# Nanobody variants against a MoaD/ThiS family protein

The target was a MoaD/ThiS family protein from Thermogladius calderae.

Target sequence: MRVRVFFVGEAASIFGRRFVDVEFDEEEVELRRLVEKLREFESYRRLEERLNLVWFLVGDLQAAPTTRLRDGDVVTVMPPLYEGG

Starting nanobody: QVQLVESGGGLVQAGGSLRLSCAASGSISSDYRMGWYRQAPGKERELVAAIYSSGIINYADSVKGRFTISRDNAKNTVYLQMNSLKPEDTAVYYCNFRPFVWEPGALGTDDYWGKGTPVTVSS

This is the structural model for those sequences.
């Protein structure tokens, strides 16, 4: 299965790209699995180094670590809306 | 909360080796990163090496091939083997524990730091 991950605002600036596609052998995975996969990118590790809080949306909805992801899902990675996030 | 106990710093000649260790205790989350930062006088603190609870390892470019980070899972202890040391490696080395904690819609962190262990590499 394949998920498109968009980065917005400061997250995009730090990551250096607007999106990446992430593939899994499974047909369905939890969001926490996507985060582990994203950590394979040095640019994502740099993002986690600089941001103390990172927001995730699946489609338009706030997500939890147990939120299930399926083929063609879109995940958005965002910096905090408040300063000091 | 997490407590960190560091050891292994000191004075060594260029080309020599040192091994740092850091043991974490307390409320250890299942999703975390542990590792080492260093700060030389007049410079900003920089990441040296880190290992994630998943086993992913990250090195600063300046230490790749010379330093090796490892973890003893049973003891929540990380080690930094520092080989081929250069005068430029002189700094205070800080153990760092970075838990990753989910909040509604977000993944957050709040770092814990050791007291630091000085490393001096003489020419």
């Amino acid at each position: 299965m394949r998920v498109r991950v968009f980065f917005v605002g400061e997250a995009a600036s730090i990551f250096g790209r607007r999106f990446v596609d992430v593939e899994f052998d499974e047909e369905e995975v939890e969001l926490r699995r996507l985060v582990e996969k994203l950590r394979e990118f040095e640019s994502y590790r740099r993002l986690e180094e600089r941001l103390n809080l990172v927001w995730f949306l699946v489609g338009d909805l706030q997500a939890a670590p147990t939120t299930r992801l399926r083929d063609g899902d879109v995940v958005t990675v965002m910096p905090p809306l408040y300063e000091g996030g | 909360q997490v407590q960190l106990v560091e050891s292994g710093g000191g004075l060594v000649q260029a080309g020599g080796s040192l091994r740092l260790s850091c043991a974490a205790s307390g409320s250890i989350s299942s999703d975390y990163r542990m590792g080492w930062y260093r700060q030389a006088p007049g410079k900003e603190r920089e990441l040296v090496a880190a290992i994630y609870s998943s086993g992913i390892i990250n090195y600063a470019d300046s230490v790749k091939g010379r330093f090796t980070i490892s973890r003893d899972n049973a003891k929540n202890t990380v080690y930094l083997q520092m080989n081929s040391l250069k005068p430029e490696d002189t700094a205070v080395y800080y153990c760092n524990f970075r838990p990753f904690v989910w909040e509604p819609g977000a993944l957050g962190t709040d770092d814990y730091w050791g007291k630091g262990t000085p490393v001096t590499v003489s020419s």

All structures and binding changes described here came from a computational model, and none was measured.

## A106V/G108L

A106V/G108L was predicted to be unfavorable for binding relative to the starting nanobody, which remained the reference. In the binder's CDR3, V106 lay against target L53 and W55 as alanine had, while L108 packed against L53, which glycine had only grazed. These contacts did not explain the decline.

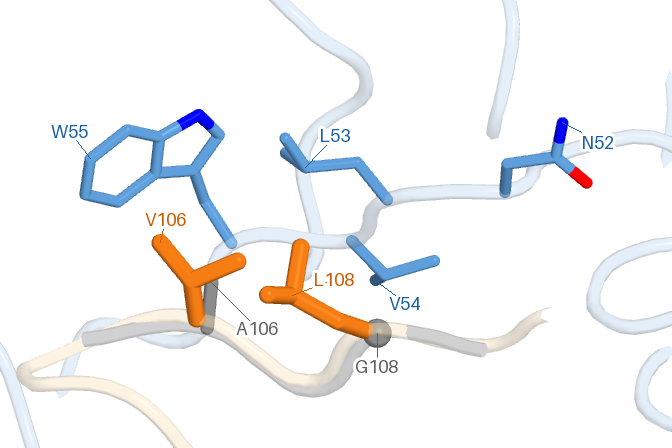
A106V/G108L beside target N52, L53 and W55, with old side chains gray, new ones orange and target residues blue. In every panel, a dashed line is a polar contact in that particular model; a bond that most other predictions lack is treated as absent in the text.

## L107V

With L107V in place, predicted binding fell. Valine kept the backbone hydrogen bond to target V54 and gained contact with target F56, while binder W102 traded F56 for target R32. The shorter, branched side chain may have disturbed how the tryptophan sat.

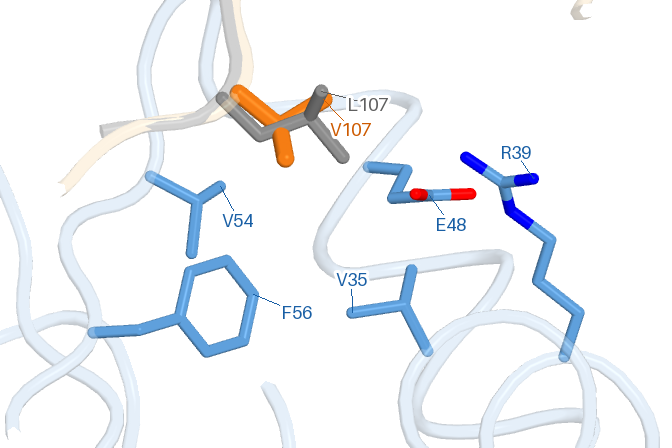
L107V near target V35, V54 and F56.

## A106V/T109F

The A106V/T109F variant was modelled as destabilizing for binding. V106 again kept alanine's contacts. F109 spread across target E48, L51 and N52 but lost the backbone hydrogen bond to N52, and binder R98 stopped packing against target E49. Neither change could be blamed individually.

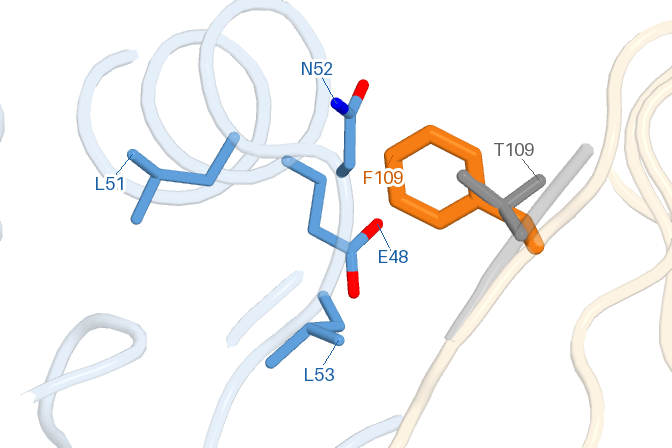
T109F beside target E48, L51 and N52.

## P104F/T109S

Introducing P104F/T109S raised predicted binding, and this variant became the reference. In CDR3, proline had brushed target W55 and Q62, and phenylalanine only skimmed the loop from Q62 to P65. S109 kept the backbone hydrogen bond to target N52 without threonine's packing there. The contacts offered no clear reason for the gain.

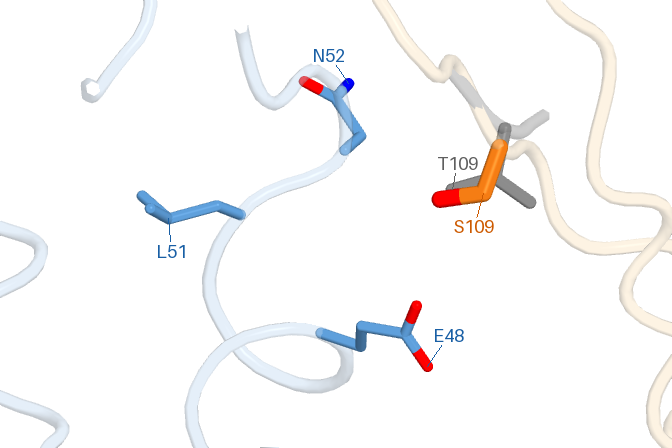
T109S next to target E48, L51 and N52.

## G105M/S109Q

Introducing G105M/S109Q into the binder sharply lowered its predicted affinity. M105 rested against target W55, Q62 and A63, keeping glycine's backbone hydrogen bond to F56 but losing the one to A63. Q109 added hydrogen bonds to the backbone of target E48 and L51, while binder N58 lost its packing against target R45. The variant did not separate the two changes' effects.

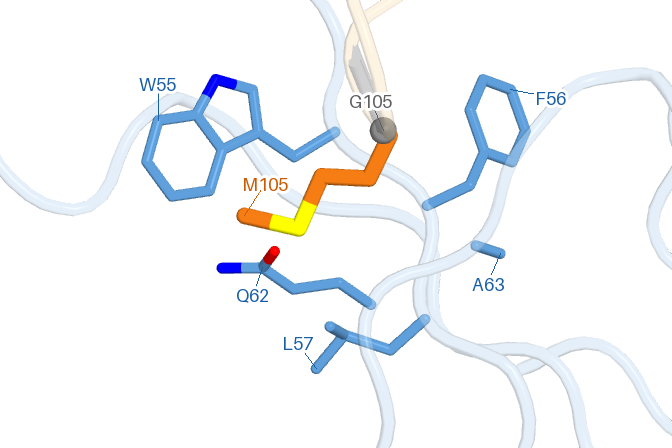
G105M among target W55, F56, Q62 and A63.

## R98W/G105S/G108S/S109P

The computed effect of R98W/G105S/G108S/S109P was strongly unfavorable, and the binder could not be placed reliably. Tryptophan removed the charge that had paired binder R98 with target E49. Proline, lacking an amide hydrogen, may also have disrupted the backbone pairing with target N52.

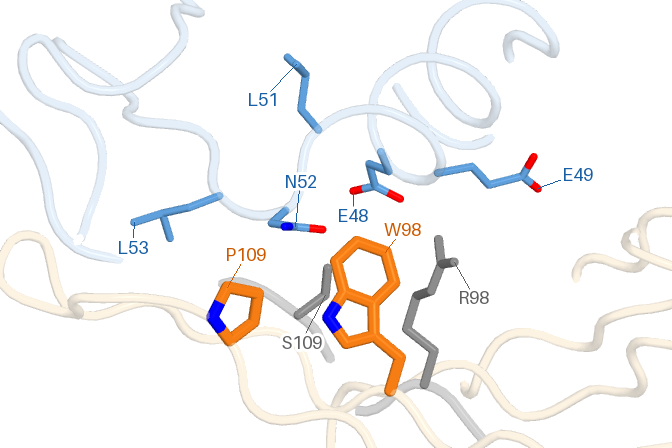
R98W and S109P with target E48, E49 and N52.

## G105D

With G105D in place, modelled binding dropped. Aspartate preserved the backbone hydrogen bonds to target F56 and A63, added a hydrogen bond to Q62 and lay against Q62 and A63. The cost of partly burying a charge may have outweighed these additions.

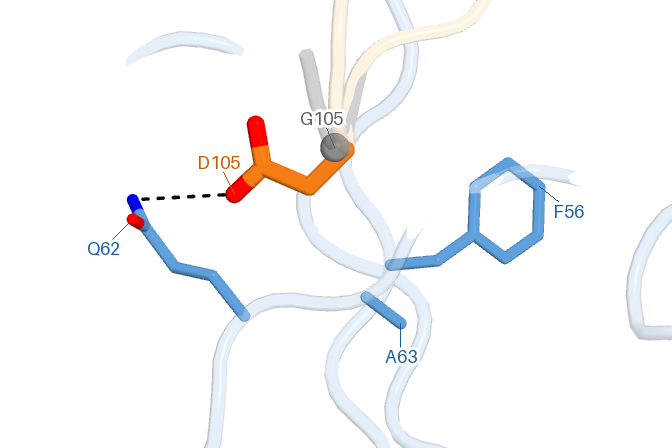
G105D beside target F56, Q62 and A63.

## D31S/S54M/F100Y/S109T

The D31S/S54M/F100Y/S109T variant was predicted to destabilize binding severely. In CDR1, S31 replaced a salt bridge to target R39 with a hydrogen bond, and in CDR2, M54 newly reached target E36. Y100 kept phenylalanine's contacts with target R39 and E48, and T109 regained packing against target N52. The lost salt bridge was one plausible cost, though binder N58 also stopped packing against target R45.

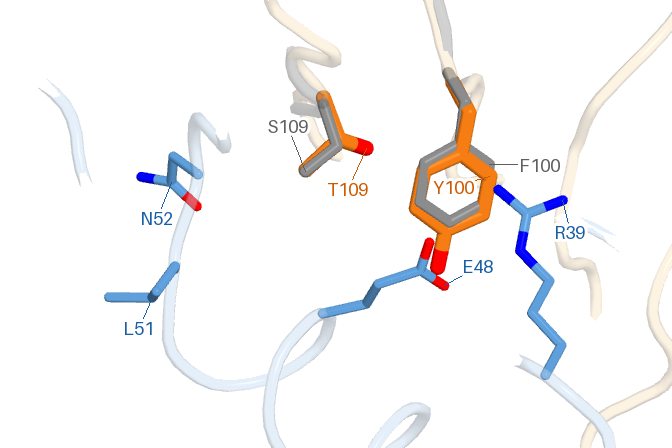
F100Y and S109T near target R39, E48 and N52.

## R33K/F104V/G105L/A106L

Introducing R33K/F104V/G105L/A106L greatly lowered predicted binding. K33 in CDR1 preserved the salt bridge to target E49, and V104 only grazed target A63. L105 met target Q62 but lost the backbone hydrogen bond to A63, while L106 kept target W55 and lost L53. A poorer CDR3 fit was possible, but no change was isolated.

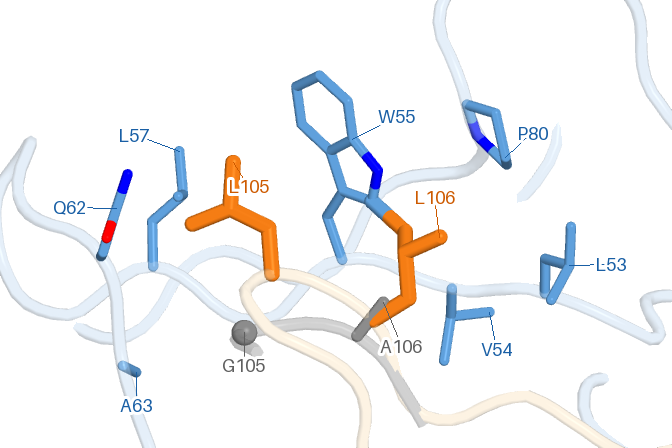
G105L and A106L among target L53, W55, Q62 and A63.

## G108L

Introducing G108L into the binder raised its predicted affinity, making this the new reference. Glycine had scarcely reached target N52 and L53, whereas leucine packed against L53, probably covering exposed hydrophobic surface. The earlier decline with A106V/G108L may therefore have reflected A106V or the different surrounding sequence.

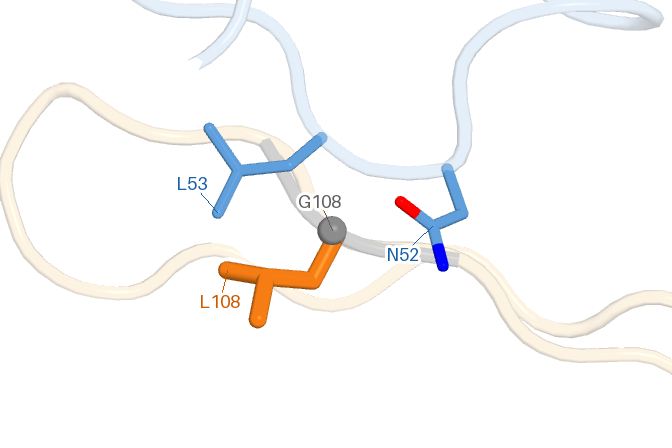
G108L beside target N52 and L53.

## D31N/R98F/L107I/L108I

D31N/R98F/L107I/L108I was computed to be highly unfavorable for binding, and no dependable structure of the complex emerged. The variant removed the binder charges facing target R39 and E49 and put beta-branched side chains beside target L53 and V54. Either could have contributed.

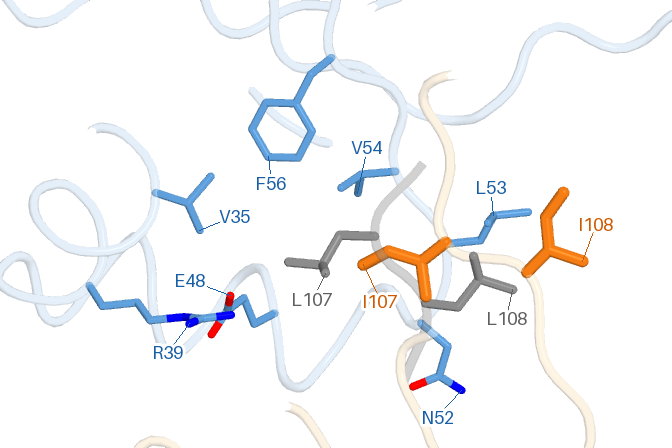
L107I and L108I with target L53, V54 and F56.

## S109Q

With S109Q alone, predicted binding fell steeply. Glutamine kept the backbone pairing with target N52, packed against it and hydrogen-bonded to the backbone of E48 and L51. However, binder A106 lost contact with target L53, suggesting that the longer side chain fitted at the expense of the neighboring loop.

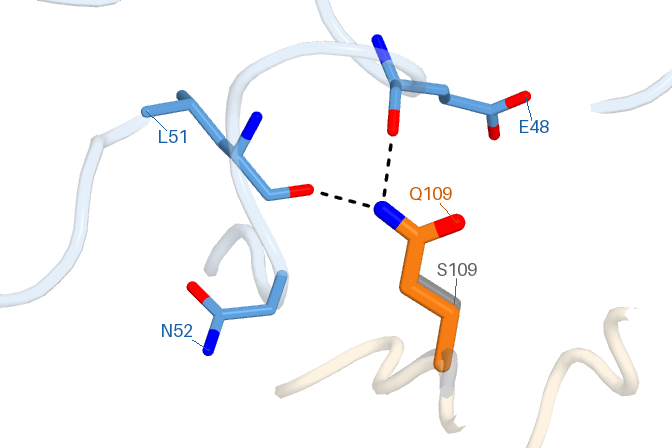
S109Q near target E48, L51 and N52.

## S109F

The S109F variant was modelled as destabilizing, though less so than S109Q. Phenylalanine retained the backbone bond to target N52 and covered E48 and L51 through V54. Binder L107 gained target F56, but binder A106 again lost target L53. Extra bulk at position 109 seemed to shift the loop without a net benefit.

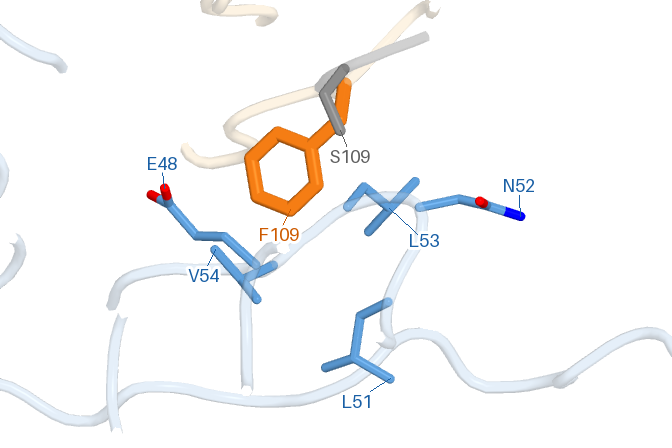
S109F beside target E48 and L51 through V54.

## R33K/N58D/G105F/A106V

Introducing R33K/N58D/G105F/A106V raised predicted binding, and the variant became the reference. K33 kept the salt bridge to target E49. In CDR2, D58 still lay against target R45 and added salt bridges to R45 and R46, despite the nearby like charge of E49. F105 exchanged glycine's backbone hydrogen bonds for packing across target Q62, A63 and A64, while V106 kept target L53 and lost W55. The new charge pairs and aromatic packing were plausible benefits, but neither was tested alone.

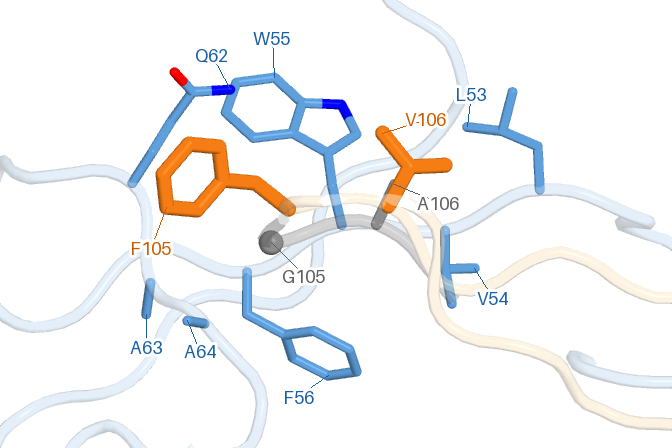
G105F and A106V among target L53, W55, Q62, A63 and A64.

## R98Y/L108E

The predicted effect of R98Y/L108E was strongly unfavorable. Y98 hydrogen-bonded to the backbone of target E48 and E49 but lost arginine's bond to L51 and its packing against E49. E108 stayed against target L53, and binder D58 lost its packing with target R45. Removing a positive charge near glutamates and placing a negative one against leucine both looked costly.

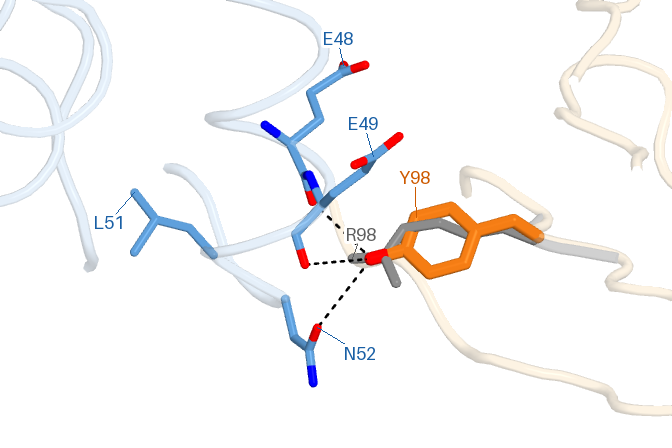
R98Y near target E48, E49 and L51.

## K33R

With K33R in place, computed binding fell sharply. The restored arginine kept the salt bridge to target E49 and added packing against it, so the contacts did not account for the loss. The reversal did isolate a preference for lysine in this reference.

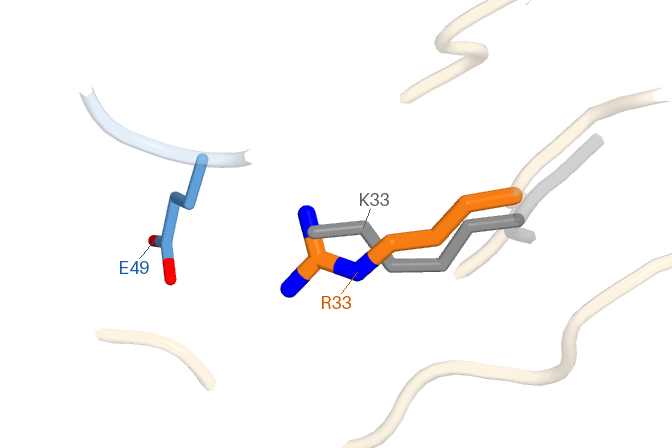
K33R beside target E49.

## I56W/L107Y

The I56W/L107Y variant was predicted to be strongly destabilizing. In CDR2, W56 kept target E40 but lost R39. Y107 retained leucine's contacts with target V54 and F56 and hydrogen-bonded to R39. Binder D58 lost its salt bridge to target R46 and its closeness to E49, suggesting that the larger rings shifted the binder.

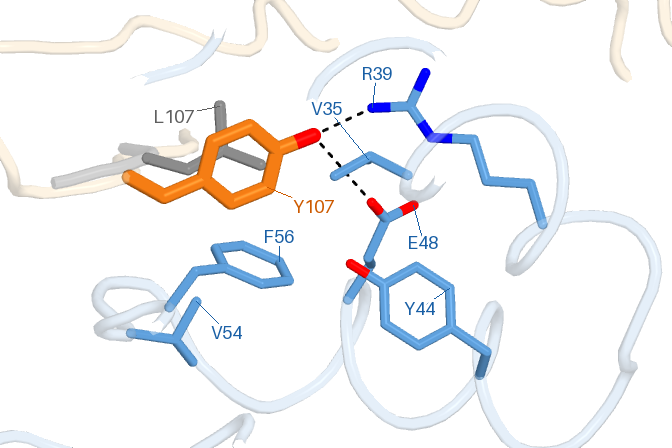
L107Y among target R39, V54 and F56.

## R33K/N58D/P104F/G105F/A106V/G108L/T109S

The last reference carried these changes and was the best design overall, with far better predicted binding than the start.

Final nanobody: QVQLVESGGGLVQAGGSLRLSCAASGSISSDYKMGWYRQAPGKERELVAAIYSSGIIDYADSVKGRFTISRDNAKNTVYLQMNSLKPEDTAVYYCNFRPFVWEFFVLLSDDYWGKGTPVTVSS

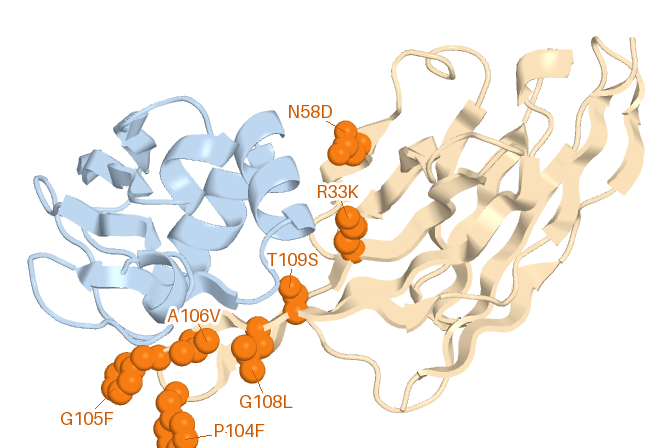
The final complex, with the target pale blue, the binder pale orange and changed side chains as orange spheres.

The predictions favored a CDR3 whose backbone paired with target V54 and N52 through binder L107 and S109, surrounded by hydrophobic side chains. Binder W102 lay against target L31, F56 and P65, binder F105 covered target Q62 to A64, and binder V106 and L108 met target L53. Single changes supported leucine at 107 and 108 and a small serine at 109.

The target's charged helical surface was best matched by opposite charges: binder D31 for target R39, binder K33 and R98 for target E49, and binder D58 for target R45 and R46.

The predictions disfavored aspartate at binder position 105, valine at 107, large side chains at 109 and a return to arginine at 33. Every variant that replaced binder D31 or R98 also fared far worse, though always alongside other changes.